Student: The target is a phosphohydrolase from Eubacteriales: MQSNEMIDQITWKMVDHDRGSAKRIQHFLKVHRFAQLIGRGEGLDAHTQLVLECAALVHDIAIGPCKAKYGRCTGTLQEQEGPAYARDLLAEFQLPQADVDRIGYLVAHHHSYDNIQGMDYQILVEADFLVNFHEDKMEKETVQETMNRIFRTETGKRLCRTMFDLDQ

The starting minibinder is: DRDRRDRRDEEREEREIIEEILEFLREFFLFFRRLFKYLEEIARKTNSEDARKLKRFFSESLDYFFIIFLRFHRDFRDDLQ

Here is the predicted structure of the unmutated complex.
């Protein structure tokens, strides 16, 4: 299966998974496109690019099910439950087990910024912030401070500066 | 019709909570930015090693607080969805 075809199929499974939440569907579509653009701009190899794009699509997979099961979705619940939901959704795509495990790890930890390791993790975090900066209408000062402390890729920083009209 | 109002009320409440968190974050950064400028000025004007030590301590503490607050905000945003 071609990578673009796999990405489209995963996207449709996530759209069905988040049925009824236009907000969550729009969110992961935007995160995926930014992650894809940053990954290409940074010159990721095809394997890392595929892992990144899959992770971007599924990163919030736990929110709906956790709300249905527990009435809420805390960061702890995403960490505990998210990998299994991602593994289950991805099972039909015959990805190597190591890739499924890495995607599950990214799902569990995409809100942890103190020890980001790997370009897939780094770019996922940057893409998610680019979307959240706008959706949450974060003040320019907060956007600038977040970029200065968290962003590492030149492509991600270029997008951030352009989108939010940053001086630095 | 009542269901529409309930959804609009919930969305308004969600936005208000997010706005309060973002306002807290803004005030937090403004406070520490002013504190760093103050300590930096004192360190230069008095050649004080203690002022330099305080600046380093607060700079490191701010980085840690910032990462924790960003995680808290993101987790809270998802929990409200």
């Amino acid at each position: 299966m071609q990578s673009n075809e796999m990405i489209d199929q995963i996207t449709w499974k996530m759209v069905d998974h988040d049925r009824g939440s236009a907000k969550r569907i729009q969110h992961f579509l935007k995160v995926h496109r930014f992650a894809q653009l940053i990954g290409r701009g940074e010159g990721l190899d095809a394997h890392t690019q595929l892992v990144l794009e899959c992770a971007a699509l599924v990163h919030d997979i736990a929110i709906g099910p956790c709300k249905a099961k527990y009435g809420r979705c805390t960061g702890t619940l995403q960490e505990q439950e998210g990998p299994a939901y991602a593994r289950d959704l991805l099972a039909e795509f015959q990805l190597p087990q190591a890739d499924v495990d890495r995607i599950g790890y990214l799902v569990a930890h995409h809100h942890s910024y103190d020890n980001i390791q790997g370009m897939d993790y780094q770019i996922l975090v940057e893409a998610d912030f680019l979307v959240n900066f706008h959706e949450d209408k974060m003040e320019k000062e907060t956007v600038q401070e977040t970029m200065n402390r968290i962003f590492r890729t030149e492509t991600g920083k270029r997008l951030c500066r352009t989108m939010f009209d940053l001086d630095q | 019709d009542r269901d529409r109002r309930d959804r609009r009320d919930e969305e308004r409440e969600e936005r208000e909570i997010i706005e309060e968190i973002l306002e807290f974050l803004r005030e937090f950064f403004l406070f520490f930015r002013r504190l760093f400028k103050y300590l930096e000025e004192i360190a230069r004007k008095t050649n004080s090693e203690d002022a330099r030590k305080l600046k380093r301590f607060f700079s490191e503490s701010l980085d840690y607080f910032f990462i924790i607050f960003l995680r808290f905000h993101r987790d809270f945003r998802d929990d409200l969805q």

Tutor: All the structures and binding effects here come from computation rather than measurement.

Student: What happens when the binder takes the swaps F66Y, I67A and L70E?

Tutor: It becomes a far poorer predicted binder, with no reliable placement on the target. In the starting design's second helix, Phe66 rests against the target's Glu145, Thr146 and Arg149, Ile67 against Tyr113 and Asp114, and Leu70 against Tyr113, Phe129 and Ile150. Forcing a charge into that last, greasy patch is a likely cost, though the swaps come together. The start remains the baseline.

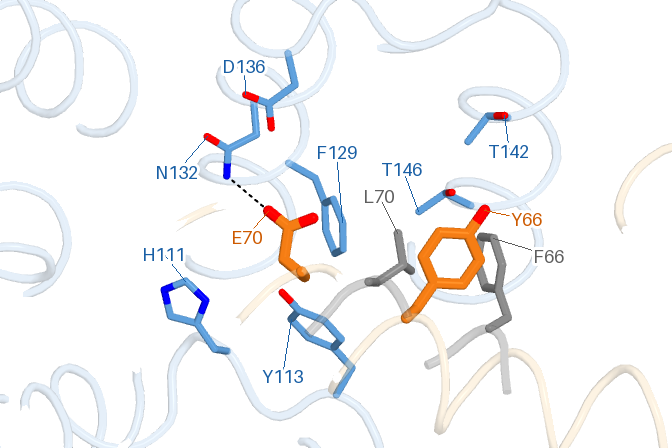
F66Y and L70E near the target's Tyr113, Phe129 and Thr146, with old side chains gray, new ones orange and target residues blue. Here and below, any dashes link polar atoms that lie close in one sampled model; only those that persist from model to model count as bonds in the text.

Student: What about I18H, R74Q and L80D?

Tutor: Predicted binding is about the same, so the baseline stays. Gln74 lies against the target's His111 as arginine did, hydrogen-bonds to Asn132 and reaches Phe129, so a neutral polar side chain seems tolerable here. The binder's His18 and Asp80 only graze the target.

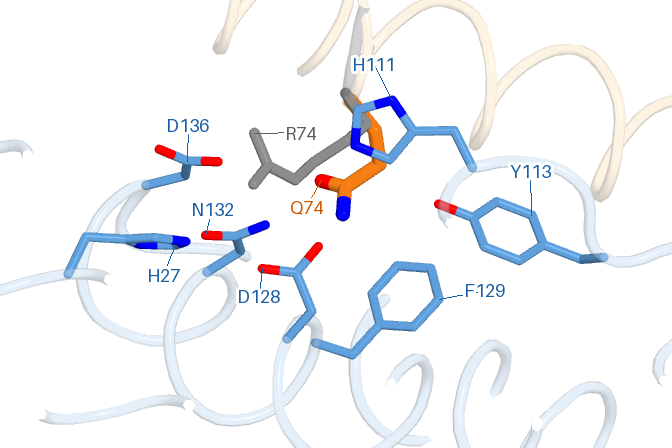
R74Q beside the target's His111, Phe129 and Asn132.

Student: And R74P with D79Y?

Tutor: That pair is predicted to bind far worse, has no dependable binding position and is dropped. Proline lacks a backbone amide hydrogen and may disrupt the second helix. Tyrosine also removes the charge with which the binder's Asp79 forms a salt bridge to the target's Arg72. Either could be responsible.

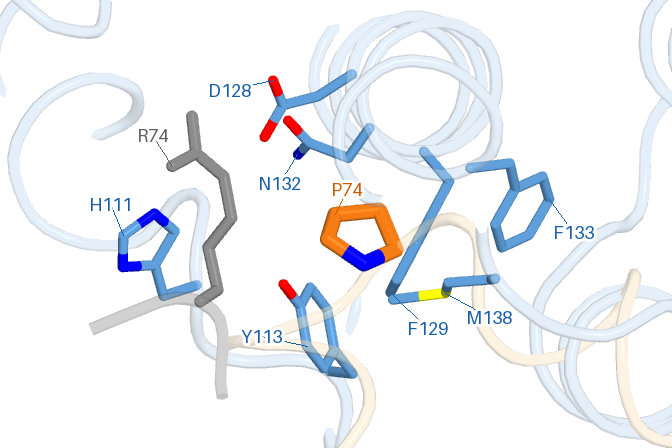
R74P, laid onto the earlier design's pose, near the target's His111 and Asn132.

Student: How do L62F and I67K fare?

Tutor: They give a better predicted binder, which becomes the baseline. Leu62 only brushed the target's Arg149, whereas the larger Phe62 settles against it. The binder's Lys67 keeps contact with the target's Tyr113 and trades Asp114 for Ile150, despite approaching the positive Arg152. Lysine's long hydrocarbon stem can cover nonpolar surface, so either swap may contribute.

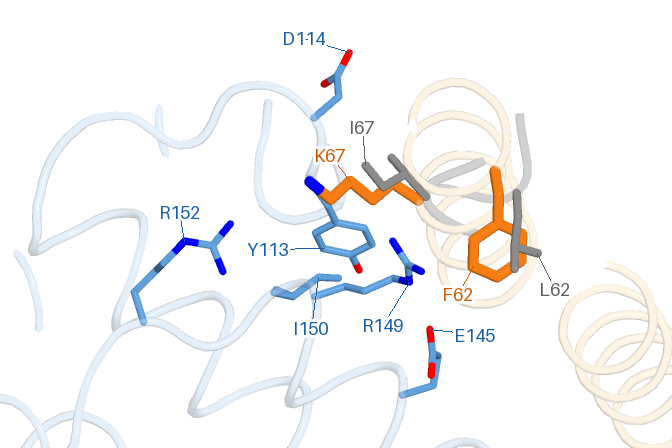
I67K and L62F with the target's Tyr113, Arg149, Ile150 and Arg152.

Student: What do F66E and R71I do?

Tutor: This version is predicted to bind far worse, and is dropped with its placement uncertain. Glutamate replaces the ring lying across the target's Glu145, Thr146 and Arg149, and might repel Glu145. Isoleucine cannot reproduce the salt bridge between the binder's Arg71 and the target's Glu79.

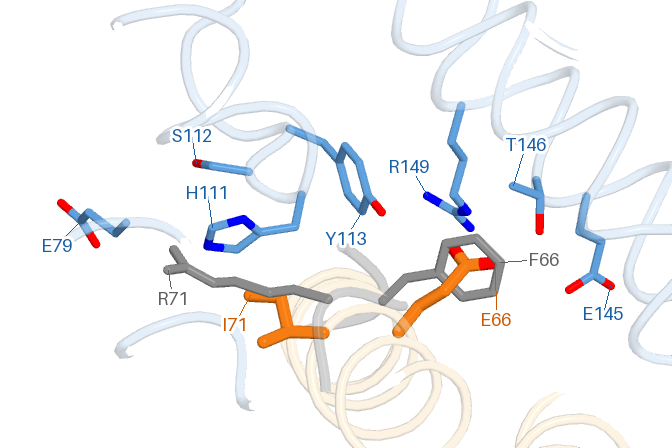
F66E and R71I near the target's Glu79, His111, Glu145 and Arg149.

Student: Suppose the swaps are L25F and R71A?

Tutor: The result is a much poorer predicted binder without a trustworthy pose, so the baseline holds. Leu25, in the first helix, hardly met the target's Thr142. Alanine is too short to replace Arg71 against the target's Glu79 and His111, which seems the likelier cause, though added bulk at 25 could matter.

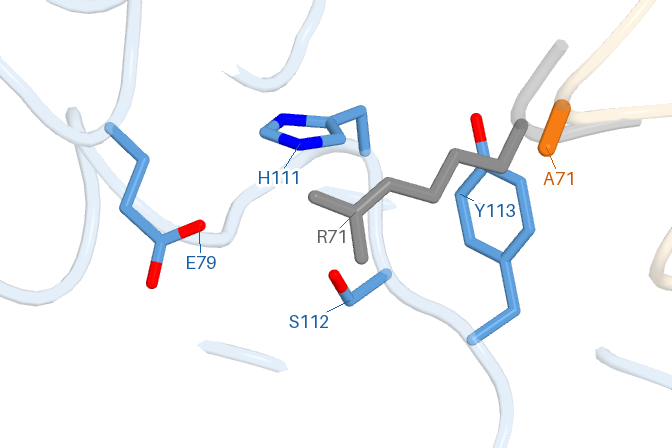
R71A beside the target's Glu79 and His111.

Student: What about R71Y and D79R?

Tutor: They are predicted to bind far worse and are not kept. Tyr71 still leans on the target's His111 but loses the Glu79 bridge. At binder position 79, arginine puts a positive charge beside the target's Arg72, and the hydrogen bonds to the target's Lys67 and Cys73 disappear. Attraction has probably turned into repulsion.

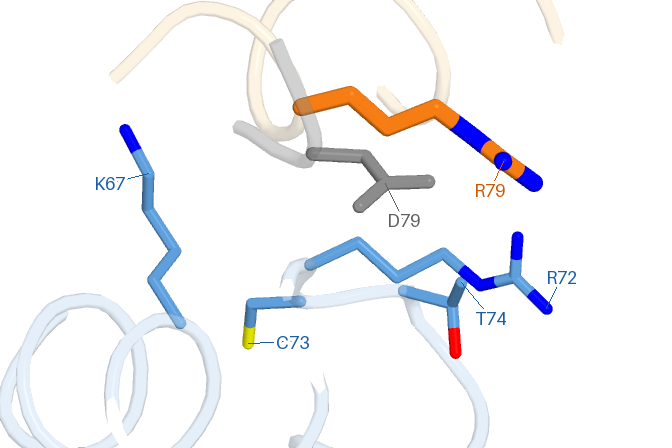
D79R near the target's Lys67, Arg72 and Cys73.

Student: And R74K together with R77K?

Tutor: The design is an equally good predicted binder, more or less, and the baseline is unchanged. Lys74 keeps the salt bridge to the target's Asp128 and adds Asp60, while leaving Asn132. Lys77 keeps the target's Asp136 and picks up Glu135 and Asn132. Both still offer positive charge to acidic surroundings, but the added bonds bring no clear gain.

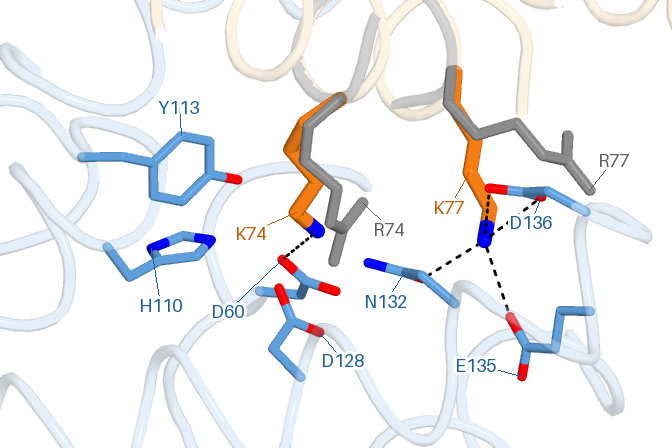
R74K and R77K among the target's Asp60, Asp128, Glu135 and Asp136.

Student: What comes of H73R, D78H and D79T?

Tutor: A far poorer predicted binder, which is set aside. Arg73 meets the target's Met138 but loses histidine's hydrogen bond to Asp136. His78 gives up aspartate's hydrogen bonds to the target's Gln78 and His111, and Thr79 touches Arg72 without a salt bridge. The end of the second helix seems to depend on these polar links collectively.

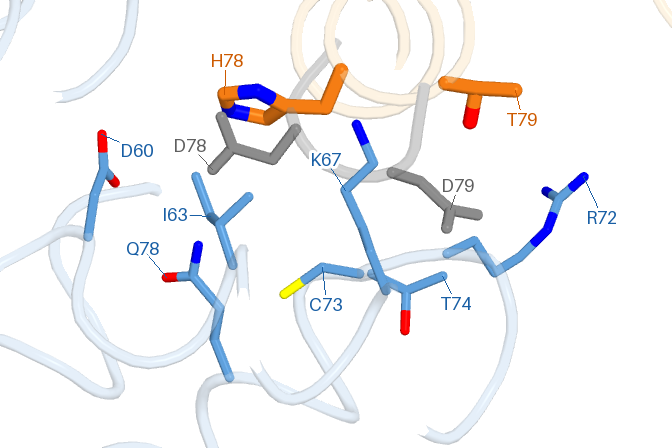
D78H and D79T near the target's Ile63, Arg72 and Gln78.

Student: How does the step with L30I, D63K and Y64N go?

Tutor: It is predicted to bind worse, so the baseline stands. The binder's Leu30 and Tyr64 lose only faint contacts, with the target's Glu141 and Asp114 respectively. The clearer change is at 63, where aspartate formed a salt bridge with the target's Arg149 and lysine, now sharing its charge, scarcely reaches it.

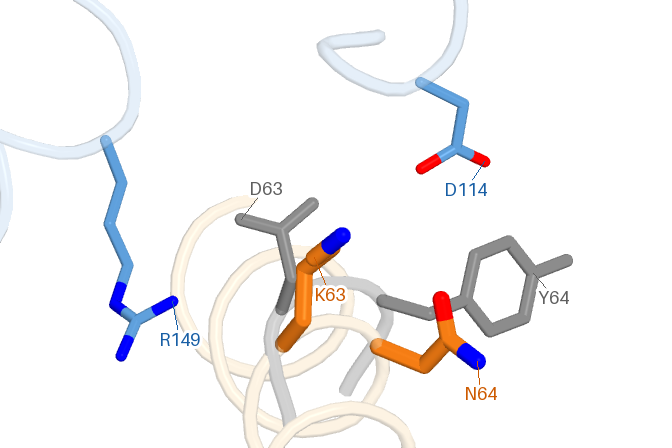
D63K and Y64N with the target's Asp114 and Arg149.

Student: What about R33S, R74K and D75G?

Tutor: This is a far better predicted binder and the new baseline. Ser33 gives up arginine's bridge to the target's Glu141 but sits against Glu141 and Glu145. Nearby, the binder's Leu30 gains contact with Glu139 and Glu141, and Arg34 with Glu141, suggesting that a smaller side chain lets the first helix move closer.

Lys74 again bridges the target's Asp60 and Asp128. Gly75 loses aspartate's hydrogen bond to His111, and the binder's Phe62 slips off Arg149. R74K brought no clear gain alongside R77K, so the other swaps may matter more, but none is isolated.

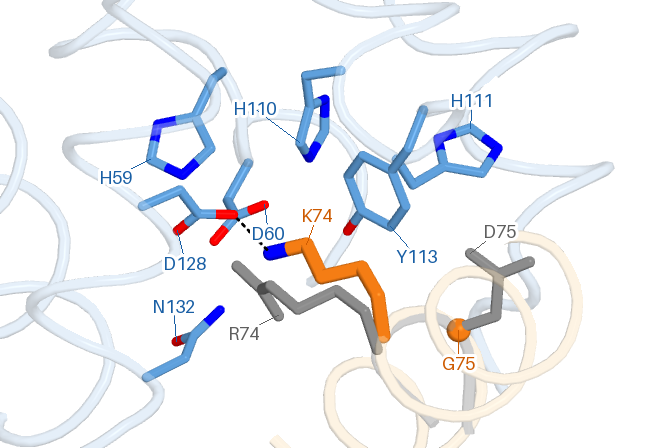
R74K and D75G near the target's Asp60, His111 and Asp128.

Student: And R8K, K37H and R77K?

Tutor: That combination is predicted to bind far worse and is discarded. Binder positions 8 and 37 have no lasting target contact before or after. In this baseline Arg77 bonds to the target's Asn132, Glu135 and Asp136, while Lys77 merely rests against Asp136. The first helix also loses contacts with the target's Glu139 and Glu141. Lysine made those bonds in an earlier design, so its suitability appears to depend on context.

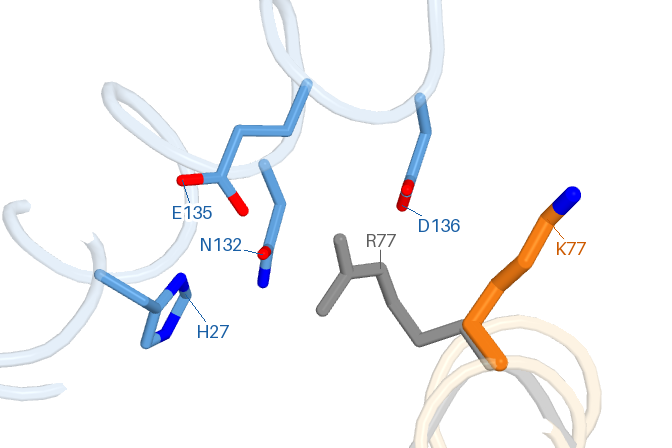
R77K beside the target's Asn132, Glu135 and Asp136.

Student: What if R77K comes with E11I and R56Q?

Tutor: It is again a much poorer predicted binder, leaving the baseline in place. Ile11 only skims the target's Gly71 and Arg72, and Gln56 stays clear. Lys77 loses the same bonds, and the binder's Arg26, Phe29 and Arg34 lose contacts. The repetition suggests that arginine's broad, hydrogen-bonding tip suits this baseline better.

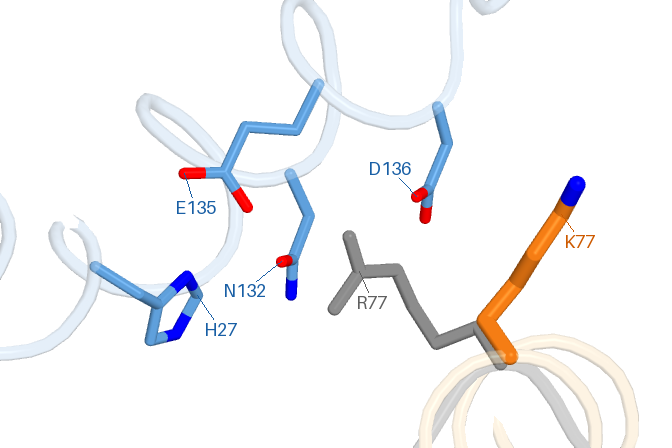
R77K with the target's Asn132, Glu135 and Asp136.

Student: How about F66L and L80V?

Tutor: The design is predicted to bind much worse, and neither swap stays. Position 80 just grazes the target's Lys67 either way. Leu66 keeps the target's Glu145 and Arg149 but misses Thr146, and the binder's Ser33 and Arg34 lose contacts too. Being hydrophobic may not suffice at 66, where the ring's shape seems to count.

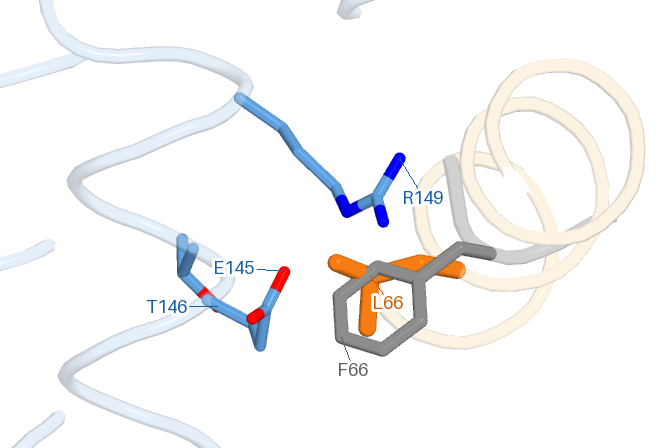
F66L against the target's Glu145, Thr146 and Arg149.

Student: What do R26N, S61I and D63T give?

Tutor: They make a far poorer predicted binder and are dropped. Arg26 reached from the first helix to hydrogen-bond with the target's backbone at Asp136 and Lys137 and form a salt bridge with Glu139. The shorter, neutral asparagine keeps none of this. Thr63 exchanges the bridge to the target's Arg149 for a hydrogen bond, and position 61 stays out of contact.

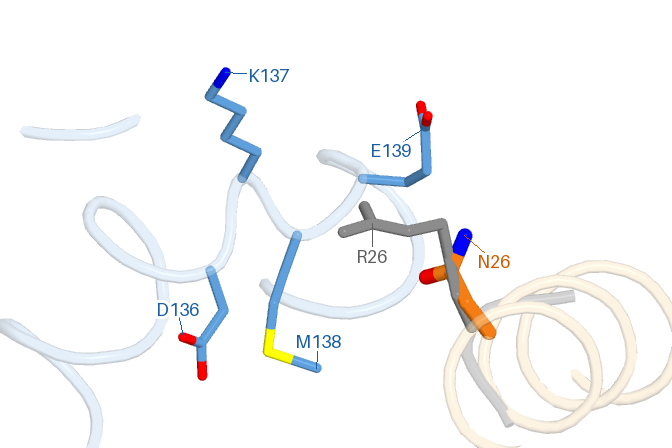
R26N near the target's Asp136, Lys137 and Glu139.

Student: And D63Y, K74H and Q81P?

Tutor: These are predicted to bind far worse, with no credible pose, so the baseline remains. Tyrosine removes the charge facing the target's Arg149. Histidine, short and mostly neutral, is unlikely to bridge Asp60 and Asp128. Proline replaces the binder's terminal glutamine, which nestled against the target's Lys23, Arg24 and Ile63. Their effects can't be separated.

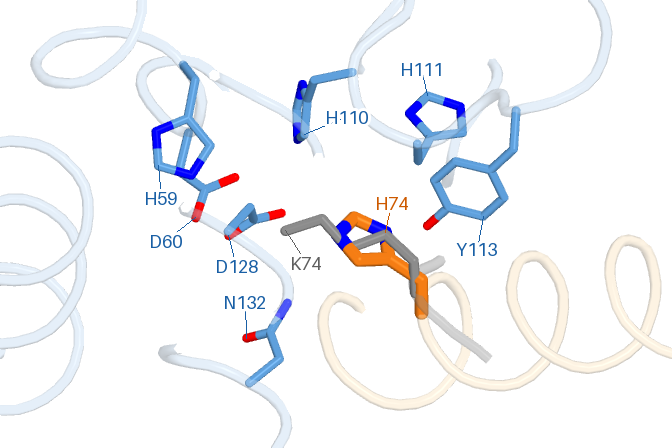
K74H near the target's Asp60, His111 and Asp128.

Student: What about E11I with D63T?

Tutor: The pair yields a poorer predicted binder and is not kept. Position 11 makes no persistent contact, while Thr63 hydrogen-bonds to the target's Arg149 in place of a salt bridge. The binder's Leu70 and His73 also lose contact with the target's Thr146 and Asp136, respectively. A neutral partner probably serves Arg149 less well than an acid.

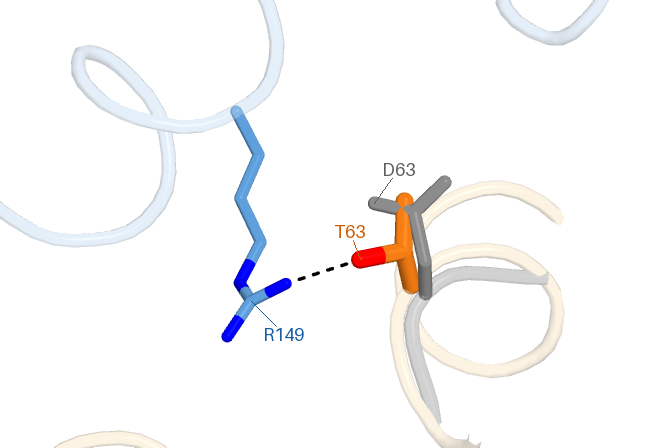
D63T beside the target's Arg149.

Student: Which design comes out best overall?

Tutor: The one carrying L62F, I67K, R33S, R74K and D75G. It is a far better predicted binder than the start, with a confidently modelled interface. Its sequence is: DRDRRDRRDEEREEREIIEEILEFLREFFLFFSRLFKYLEEIARKTNSEDARKLKRFFSESFDYFFKIFLRFHKGFRDDLQ

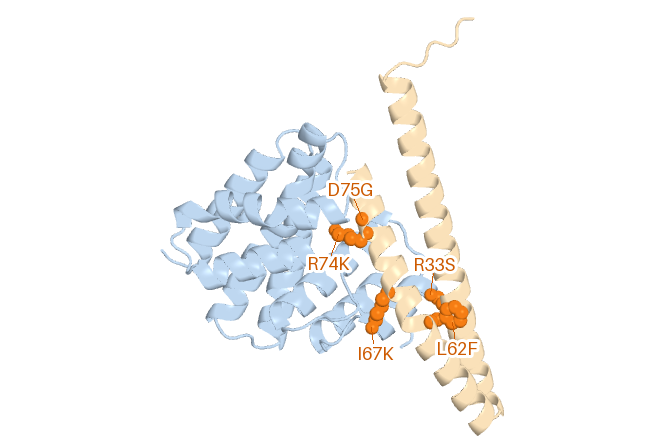
The whole final complex, with the target pale blue, the binder pale orange and side chains that differ from the start as orange spheres.

Student: So what does this target want from a binder?

Tutor: The predictions favor a second helix with a nonpolar center: Phe66 against the target's Thr146 and Arg149, and Leu70 and the stem of Lys67 against Tyr113 and Ile150. Around it, they favor matched charges. The binder's Asp63 and Asp79 face the target's Arg149 and Arg72, Lys74 faces Asp60 and Asp128, and Arg77 faces Glu135 and Asp136. Arg71 belongs beside the target's His111 and Ser112, with His73 and Asp78 lining the same helix.

On the first helix, they favor a long, positive Arg26 reaching the target's Glu139, and a small Ser33 near Glu141 and Glu145. Since the swaps came in groups, individual roles are inferences. The changes to avoid appear to be putting charge at 66 or 70, replacing the Phe66 ring, removing Arg26, Arg71 or the acids at 63 and 79, and placing proline within the second helix.